Antibody variants against ribosome hibernation protein YhbH

Target, YhbH from Flavobacteriaceae: MQIIYEYHDVSASSSLEAIAKDKLESLQKKFNFVHRADVFFKVQNRTDDKEQICDIRLSLPGPRIFASTHAETFEAAIAETIRDLEIQLNKTKDKMGAR

Starting antibody Fv: VH: EVQLVQSGAEVKKPGSSVKVSCKASGGSIRNYNISWVRQAPGQGLEWMGVILIKYEFTNYAQKFQGRVTITADESTSTAYMELSSLRSEDTAVYYCARAELRTPRGLALDYWGQGTLVTVSS VL: NFMLTQPHSVSESPGKTVTISCTRSSGSIGKYSVQWYQQRPGSAPTTVIYDFNKRPSGVPDRFSGSIDSSSNSASLTISGLKTEDEADYYCQSGNDNATVAVFGGGTKLTVL

Computed backbone of the complex, before any changes:
Amino acid sequence: MQIIYEYHDVSASSSLEAIAKDKLESLQKKFNFVHRADVFFKVQNRTDDKEQICDIRLSLPGPRIFASTHAETFEAAIAETIRDLEIQLNKTKDKMGAR
Amino acid sequence: EVQLVQSGAEVKKPGSSVKVSCKASGGSIRNYNISWVRQAPGQGLEWMGVILIKYEFTNYAQKFQGRVTITADESTSTAYMELSSLRSEDTAVYYCARAELRTPRGLALDYWGQGTLVTVSS
Amino acid sequence: NFMLTQPHSVSESPGKTVTISCTRSSGSIGKYSVQWYQQRPGSAPTTVIYDFNKRPSGVPDRFSGSIDSSSNSASLTISGLKTEDEADYYCQSGNDNATVAVFGGGTKLTVL
Repeated sequence: MQIIYEYHDVSASSSLEAIAKDKLESLQKKFNFVHRADVFFKVQNRTDDKEQICDIRLSLPGPRIFASTHAETFEAAIAETIRDLEIQLNKTKDKMGAR
Repeated sequence: EVQLVQSGAEVKKPGSSVKVSCKASGGSIRNYNISWVRQAPGQGLEWMGVILIKYEFTNYAQKFQGRVTITADESTSTAYMELSSLRSEDTAVYYCARAELRTPRGLALDYWGQGTLVTVSS
Repeated sequence: NFMLTQPHSVSESPGKTVTISCTRSSGSIGKYSVQWYQQRPGSAPTTVIYDFNKRPSGVPDRFSGSIDSSSNSASLTISGLKTEDEADYYCQSGNDNATVAVFGGGTKLTVL
């Protein structure tokens, strides 16, 4: 799977990329029709403690899918965003009629 | 302060298309998400879709999939909604609104445009 | 694929408190953010509550929101009711797709 990383007001981090890559590759093993992920790491100036954001757009046959999480840490944001994508991918797989 | 100003009312024939504009004041729309919502006379609000401009991503309500196209032009700070194959049931006020992604999952709308009446009649 | 069900209308006297319910047909109410919108006749909607219970700047604190997991519902509560609160109120939530919005059918509030 092709994985592209973007950073917005965040310094690039090989440790965050390794975490995201591991989870995305595991996701692709379950859903082999996913061929690209665009990963966005952001921070936001907010009054609450959920300032770290991981957004992921997946490319697959048909419409793209997207998930976004604001969390206290990027690791937590990555994990939740991947969970949201898995839920959407299950629905997409059902629609493809994999009979 | 965000202000969204929409194009004026339109009268359309069945089978044609309409393209409603939504211009943002106060800067570029690149970091905006814009959602479109319609309201038929005497009816409730109906979500049509959203564009995440920075992410080059659109999502449409299933009811409008194949008939609606949402786009944006950053150079003019304007989002557009185009609805094709118009029918009398498409007579409604069409609103744009700025959308924010929320956690837990959701799309929250703030700053609504004034609405655009589209009338479909023969 | 879910519905948000609101009462068609509610009414109450000025100075009193009214609560408008919003019941989710499937999935847990607290798993997806809930918004409330006010629409006065002839006007565009405005946001009065987001993320269950948060108020945008400029919205009076007599507007409050809550959820109840046992009834799988959200509620908008307006205390100290004023005649200008007479409007239609819509709840809105989403599903596992973060880029989806679904509206309730709306509730007409009459202030008698």

The site spans target strands carrying F40, K42, D55 and F66, a helix carrying D84 and K91, and nearby loops. CDR-H2 lies against the strands, while CDR-H3 and CDR-L3 also reach the helix. Numbering is sequential along each chain. All structures and binding effects here are computed, not measured. Each variant is compared with the parent, the best design so far.

1. Heavy-chain L101 rests against target F66 and S68. Does L101->Y affect binding? Result: It seems to, as predicted binding weakens, and leucine stays. The variant cannot be placed reliably, so crowding by the larger ring is only a guess.

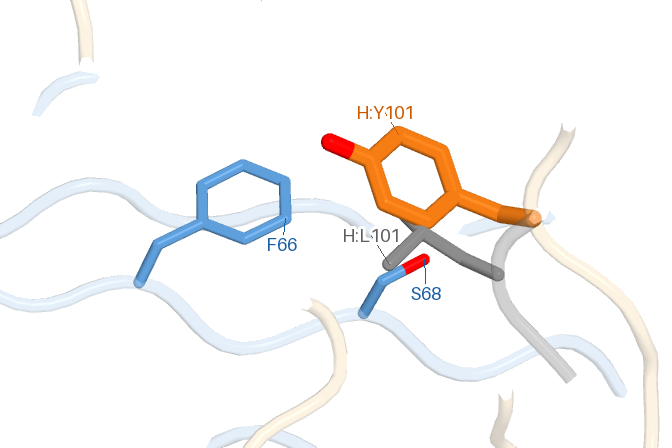
Heavy-chain L101->Y beside target F66 and S68, with the old side chain gray, the new one orange and target residues blue. In every panel, a dashed line is a polar contact in that particular model; the text follows the consensus of the predictions, so the two can differ.

2. Heavy-chain Y55 packs against target F40, D55 and F66, and hydrogen-bonds to K42, D55 and, through the backbone, R57. Does binding survive Y55->H intact? Result: Yes, it is predicted to improve greatly, and this becomes the parent. Histidine keeps everything but the K42 bond in this model. A smaller polar ring may fit better, though the contacts alone do not explain the gain.

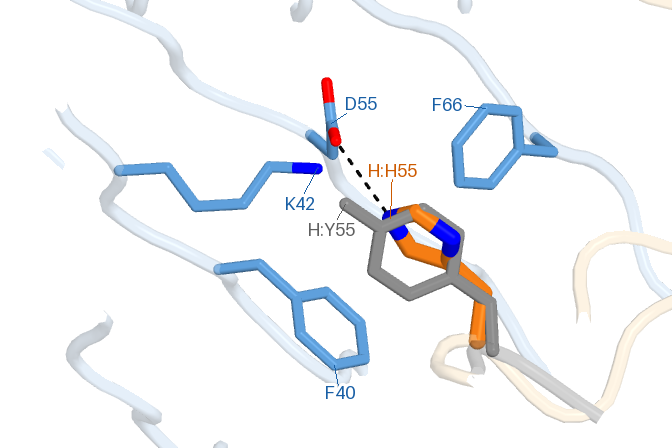
Heavy-chain Y55->H among target F40, K42, D55 and F66.

3. Heavy-chain K54 touches target H8 and sits near the like-charged K42. Would ordering K54->Y give a better binder? Result: Yes, a better one by prediction, and it is carried forward. Tyrosine hydrogen-bonds to target E6 and lies against F40. Both the new contacts and relief of charge repulsion probably help.

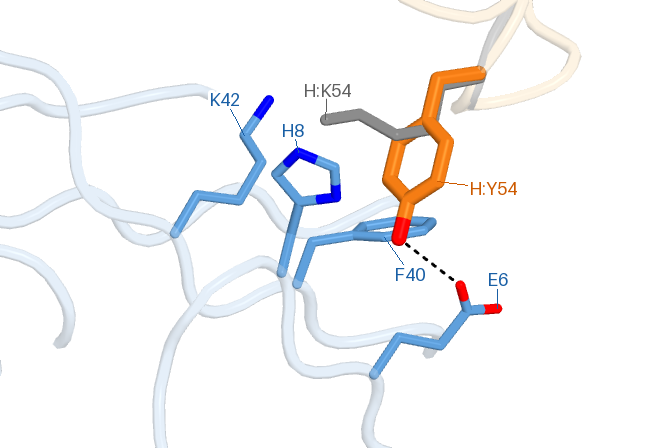
Heavy-chain K54->Y with target E6, H8, F40 and K42.

4. Heavy-chain H55 now hydrogen-bonds to target K42 as well as D55, and contacts F40 and F66. Imagine a variant differing only by H55->F: how would its affinity compare? Result: Computed affinity is much lower, so histidine stays. Phenylalanine adds packing against target D38 and R57, but the pose shifts and light-chain D96 loses its salt bridge to target K91. Losing both side-chain hydrogen bonds may contribute.

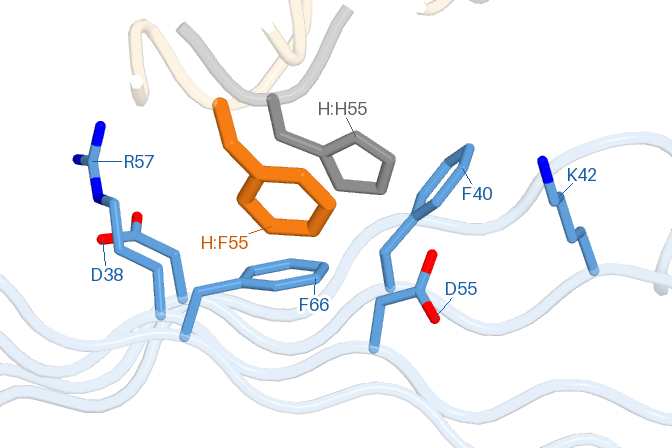
Heavy-chain H55->F with target D38, F40, K42, D55, R57 and F66.

5. Suppose heavy-chain H55->Y replaced that same histidine, with its bonds to target K42 and D55. Would the binder become poorer? Result: Yes, far poorer in the prediction, and the parent stands. Tyrosine makes the same contacts, and heavy-chain Y54 gains a hydrogen bond to target H8. The contacts do not account for the loss, which suggests ring size matters as well as polarity.

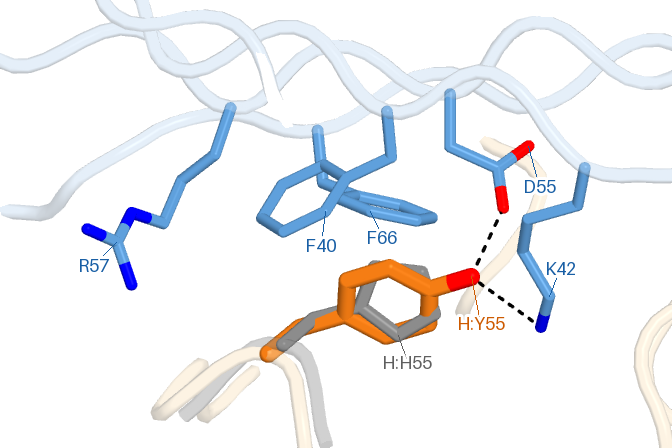
Heavy-chain H55->Y with target F40, K42, D55, R57 and F66.

6. Light-chain D51, in CDR-L2, only grazes target R46. Is the D51->S variant worth pursuing? Result: Yes, it is predicted to bind better and becomes the parent. Serine makes no lasting target contact, so the cause is unclear. Removing a negative charge near the target loop bearing D48 and D49 may help.

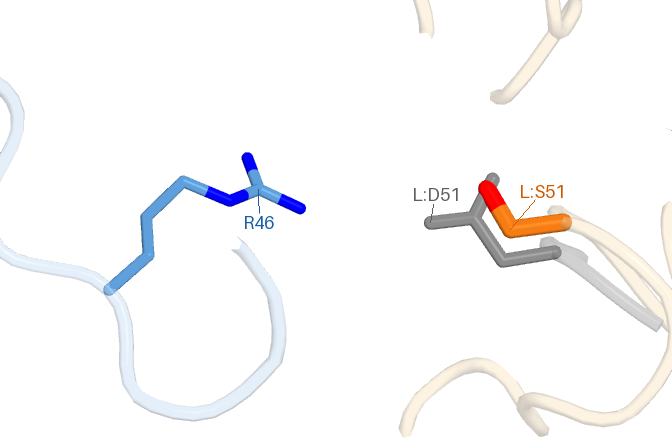
Light-chain D51->S near target R46.

7. In this new parent, heavy-chain H55 still contacts target F40, K42, D55, R57 and F66. Does H55->Y affect binding here? Result: Apparently so, since modelled binding weakens, and histidine is retained. Tyrosine keeps the hydrogen bonds. Heavy-chain R102 gains a salt bridge to target D48, while heavy-chain R105 loses one to target E80. Again the smaller ring seems to fit better.

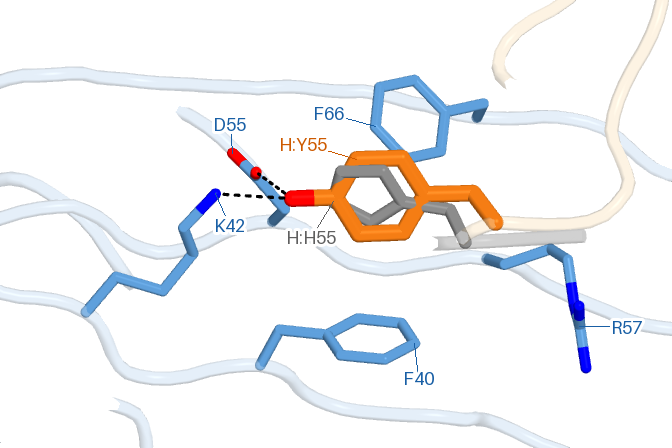
Heavy-chain H55->Y amid target F40, K42, D55, R57 and F66.

8. Heavy-chain T103 leans on target H70 and hydrogen-bonds to its backbone. Does binding survive T103->K intact? Result: No, it is predicted to weaken sharply, and threonine stays. Lysine still touches H70 and forms a salt bridge with target E51, but the backbone bond goes, as do light-chain contacts with target Q88 and K91. A long, flexible side chain probably anchors the loop less well.

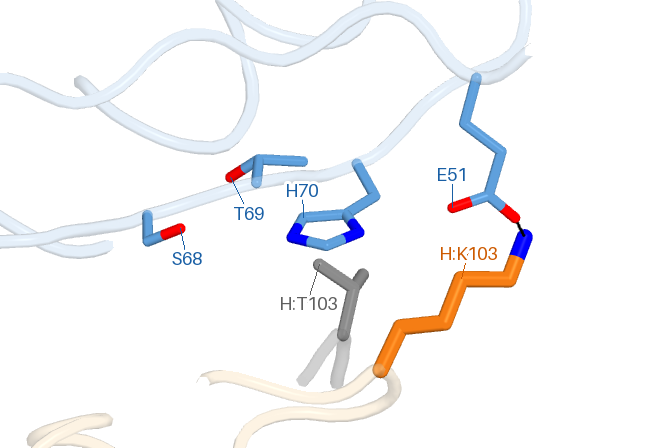
Heavy-chain T103->K with target E51, S68, T69 and H70.

9. Heavy-chain E56 makes a backbone hydrogen bond with target R64. Would ordering E56->D give a better binder? Result: No, an equivalent one is expected, and the parent is kept. The bond persists while a few contacts elsewhere come and go. A backbone contact plausibly cares little about side-chain length.

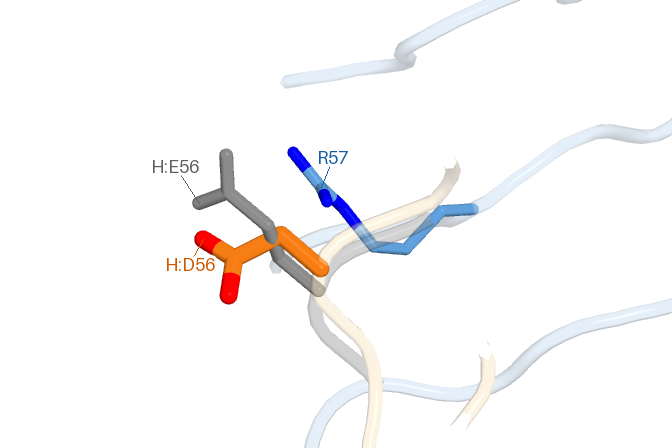
Heavy-chain E56->D near target R57.

10. Heavy-chain R102 forms a salt bridge with target D49, close to the positive R46. With R102->M as the only mutation, how would affinity compare? Result: Predicted affinity is lower, so arginine stays. Methionine merely brushes target H70, and heavy-chain R105 loses its bridge to target E80. Pairing with D49 apparently outweighs any repulsion from R46.

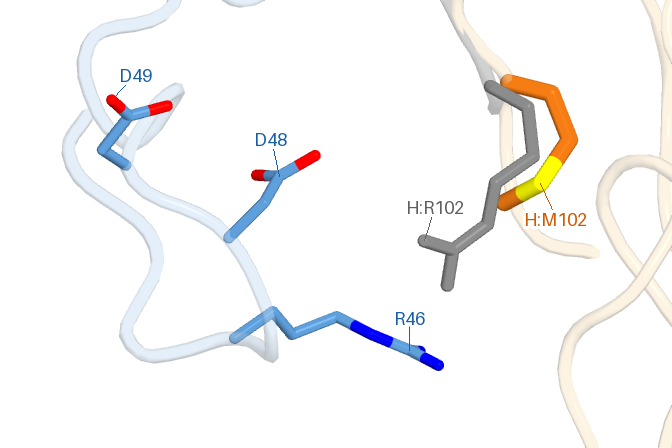
Heavy-chain R102->M with target R46, D48 and D49.

11. Heavy-chain F57 nestles against target R57, R64, I65 and F66. If F57->S were present, would the binder become poorer? Result: Yes, much poorer by prediction, and phenylalanine stays. No dependable pose emerges, but serine is presumably too small and polar to cover this patch.

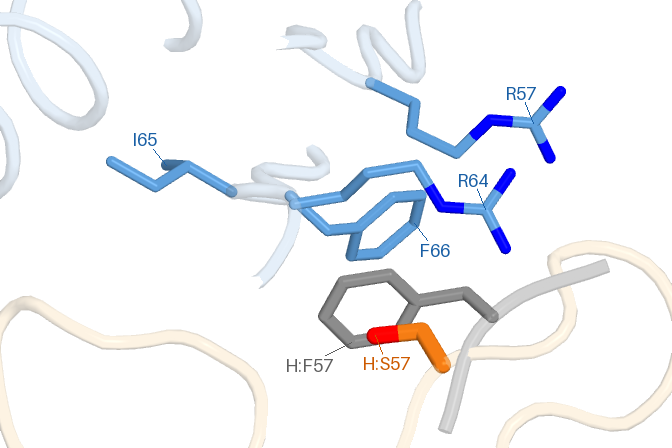
Heavy-chain F57->S with target R57, R64, I65 and F66.

12. Heavy-chain L101 touches target F66 and S68 and has a backbone hydrogen bond with H70. Is the L101->S variant worth pursuing? Result: No, modelled binding is far worse, and it is dropped. Serine holds no stable contact, and bonds elsewhere to target K42 and K91 disappear. Leucine's nonpolar bulk likely helps seat the wider interface.

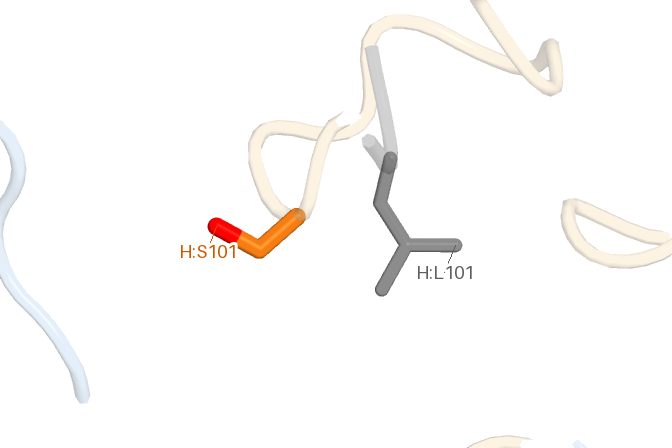
Heavy-chain L101->S, with the old binder laid onto the new pose.

13. Does heavy-chain L101->D, replacing the same leucine against target F66 and S68, affect binding? Result: It seems to, as predicted binding falls steeply, and leucine remains. Aspartate keeps the backbone bond and pairs with target K42, but the packing goes and heavy-chain H55 loses its own bond to K42. The charge seems a poor substitute for a hydrophobic fit.

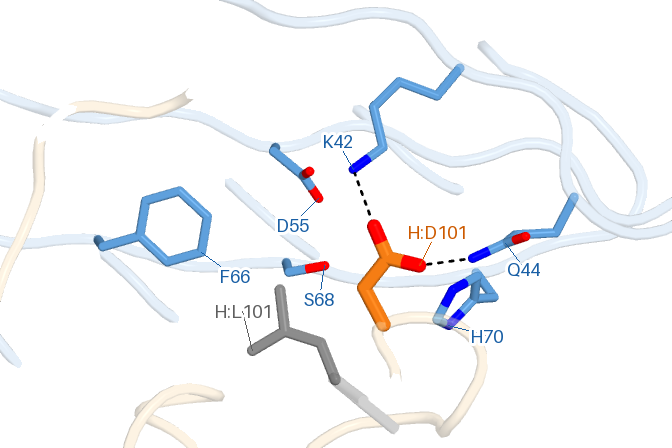
Heavy-chain L101->D with target K42, Q44, D55, F66, S68 and H70.

14. Light-chain K54, in CDR-L2, rests against target D48. Does binding survive K54->H intact? Result: Yes, computed binding is about the same, and the parent is unchanged. Histidine touches D48 too, suggesting that this contact does not need lysine's charge.

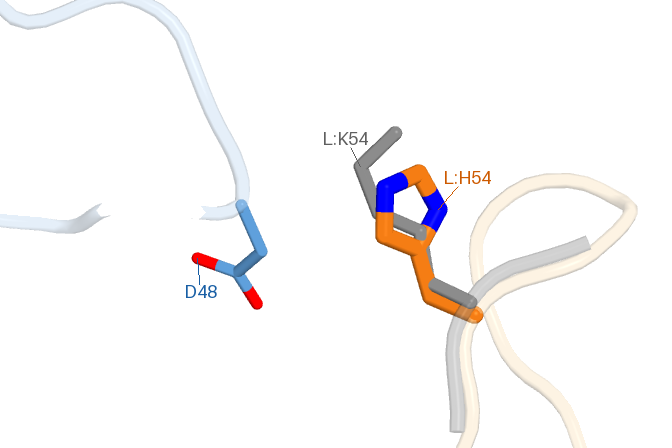
Light-chain K54->H beside target D48.

15. Heavy-chain E100 forms a salt bridge with target R46. Would ordering E100->M give a better binder? Result: No, a far worse one is predicted, so glutamate stays. Methionine finds no steady partner, and heavy-chain L101 and T103 lose their holds on target S68 and the H70 backbone, respectively. The salt bridge probably helps position CDR-H3.

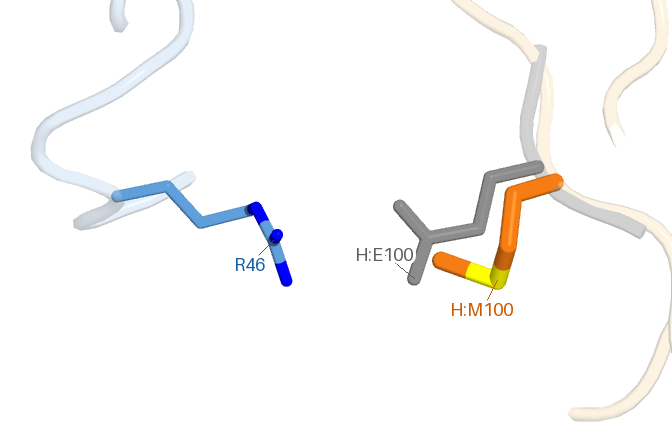
Heavy-chain E100->M beside target R46.

The best design carries heavy-chain K54->Y/Y55->H and light-chain D51->S, and is predicted to bind far better than the start.

Its sequence: VH: EVQLVQSGAEVKKPGSSVKVSCKASGGSIRNYNISWVRQAPGQGLEWMGVILIYHEFTNYAQKFQGRVTITADESTSTAYMELSSLRSEDTAVYYCARAELRTPRGLALDYWGQGTLVTVSS VL: NFMLTQPHSVSESPGKTVTISCTRSSGSIGKYSVQWYQQRPGSAPTTVIYSFNKRPSGVPDRFSGSIDSSSNSASLTISGLKTEDEADYYCQSGNDNATVAVFGGGTKLTVL

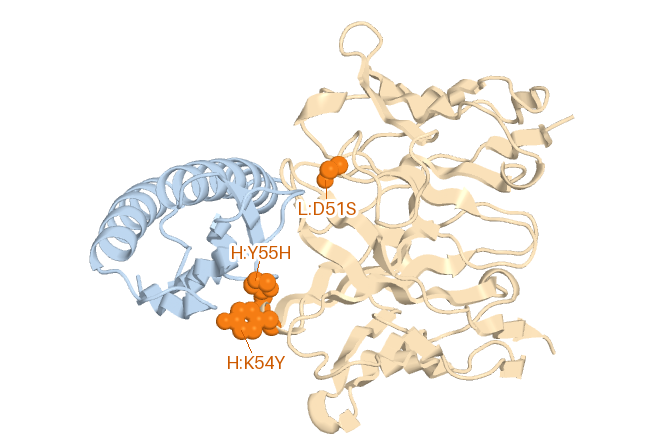
The final complex, with the target pale blue, the binder pale orange and side chains that differ from the start as orange spheres.

Against the target's F40 and F66 face, the predictions favor heavy-chain tyrosine at 54, compact polar histidine at 55, phenylalanine at 57 and leucine at 101. Around this core they favor matched polar partners: heavy-chain E100 for target R46, heavy-chain R102 for target D49, and heavy-chain T103 for the target H70 backbone. Heavy-chain R105 and light-chain D96 form salt bridges to the helix, though neither is varied here.

Light-chain 51 scores better as serine than aspartate, while heavy-chain 56 tolerates aspartate and light-chain 54 histidine. In the heavy chain, the predictions argue against lysine at 54 or 103, larger rings at 55, serine at 57, methionine at 100 or 102, and tyrosine or a small polar residue at 101, even where a new salt bridge forms.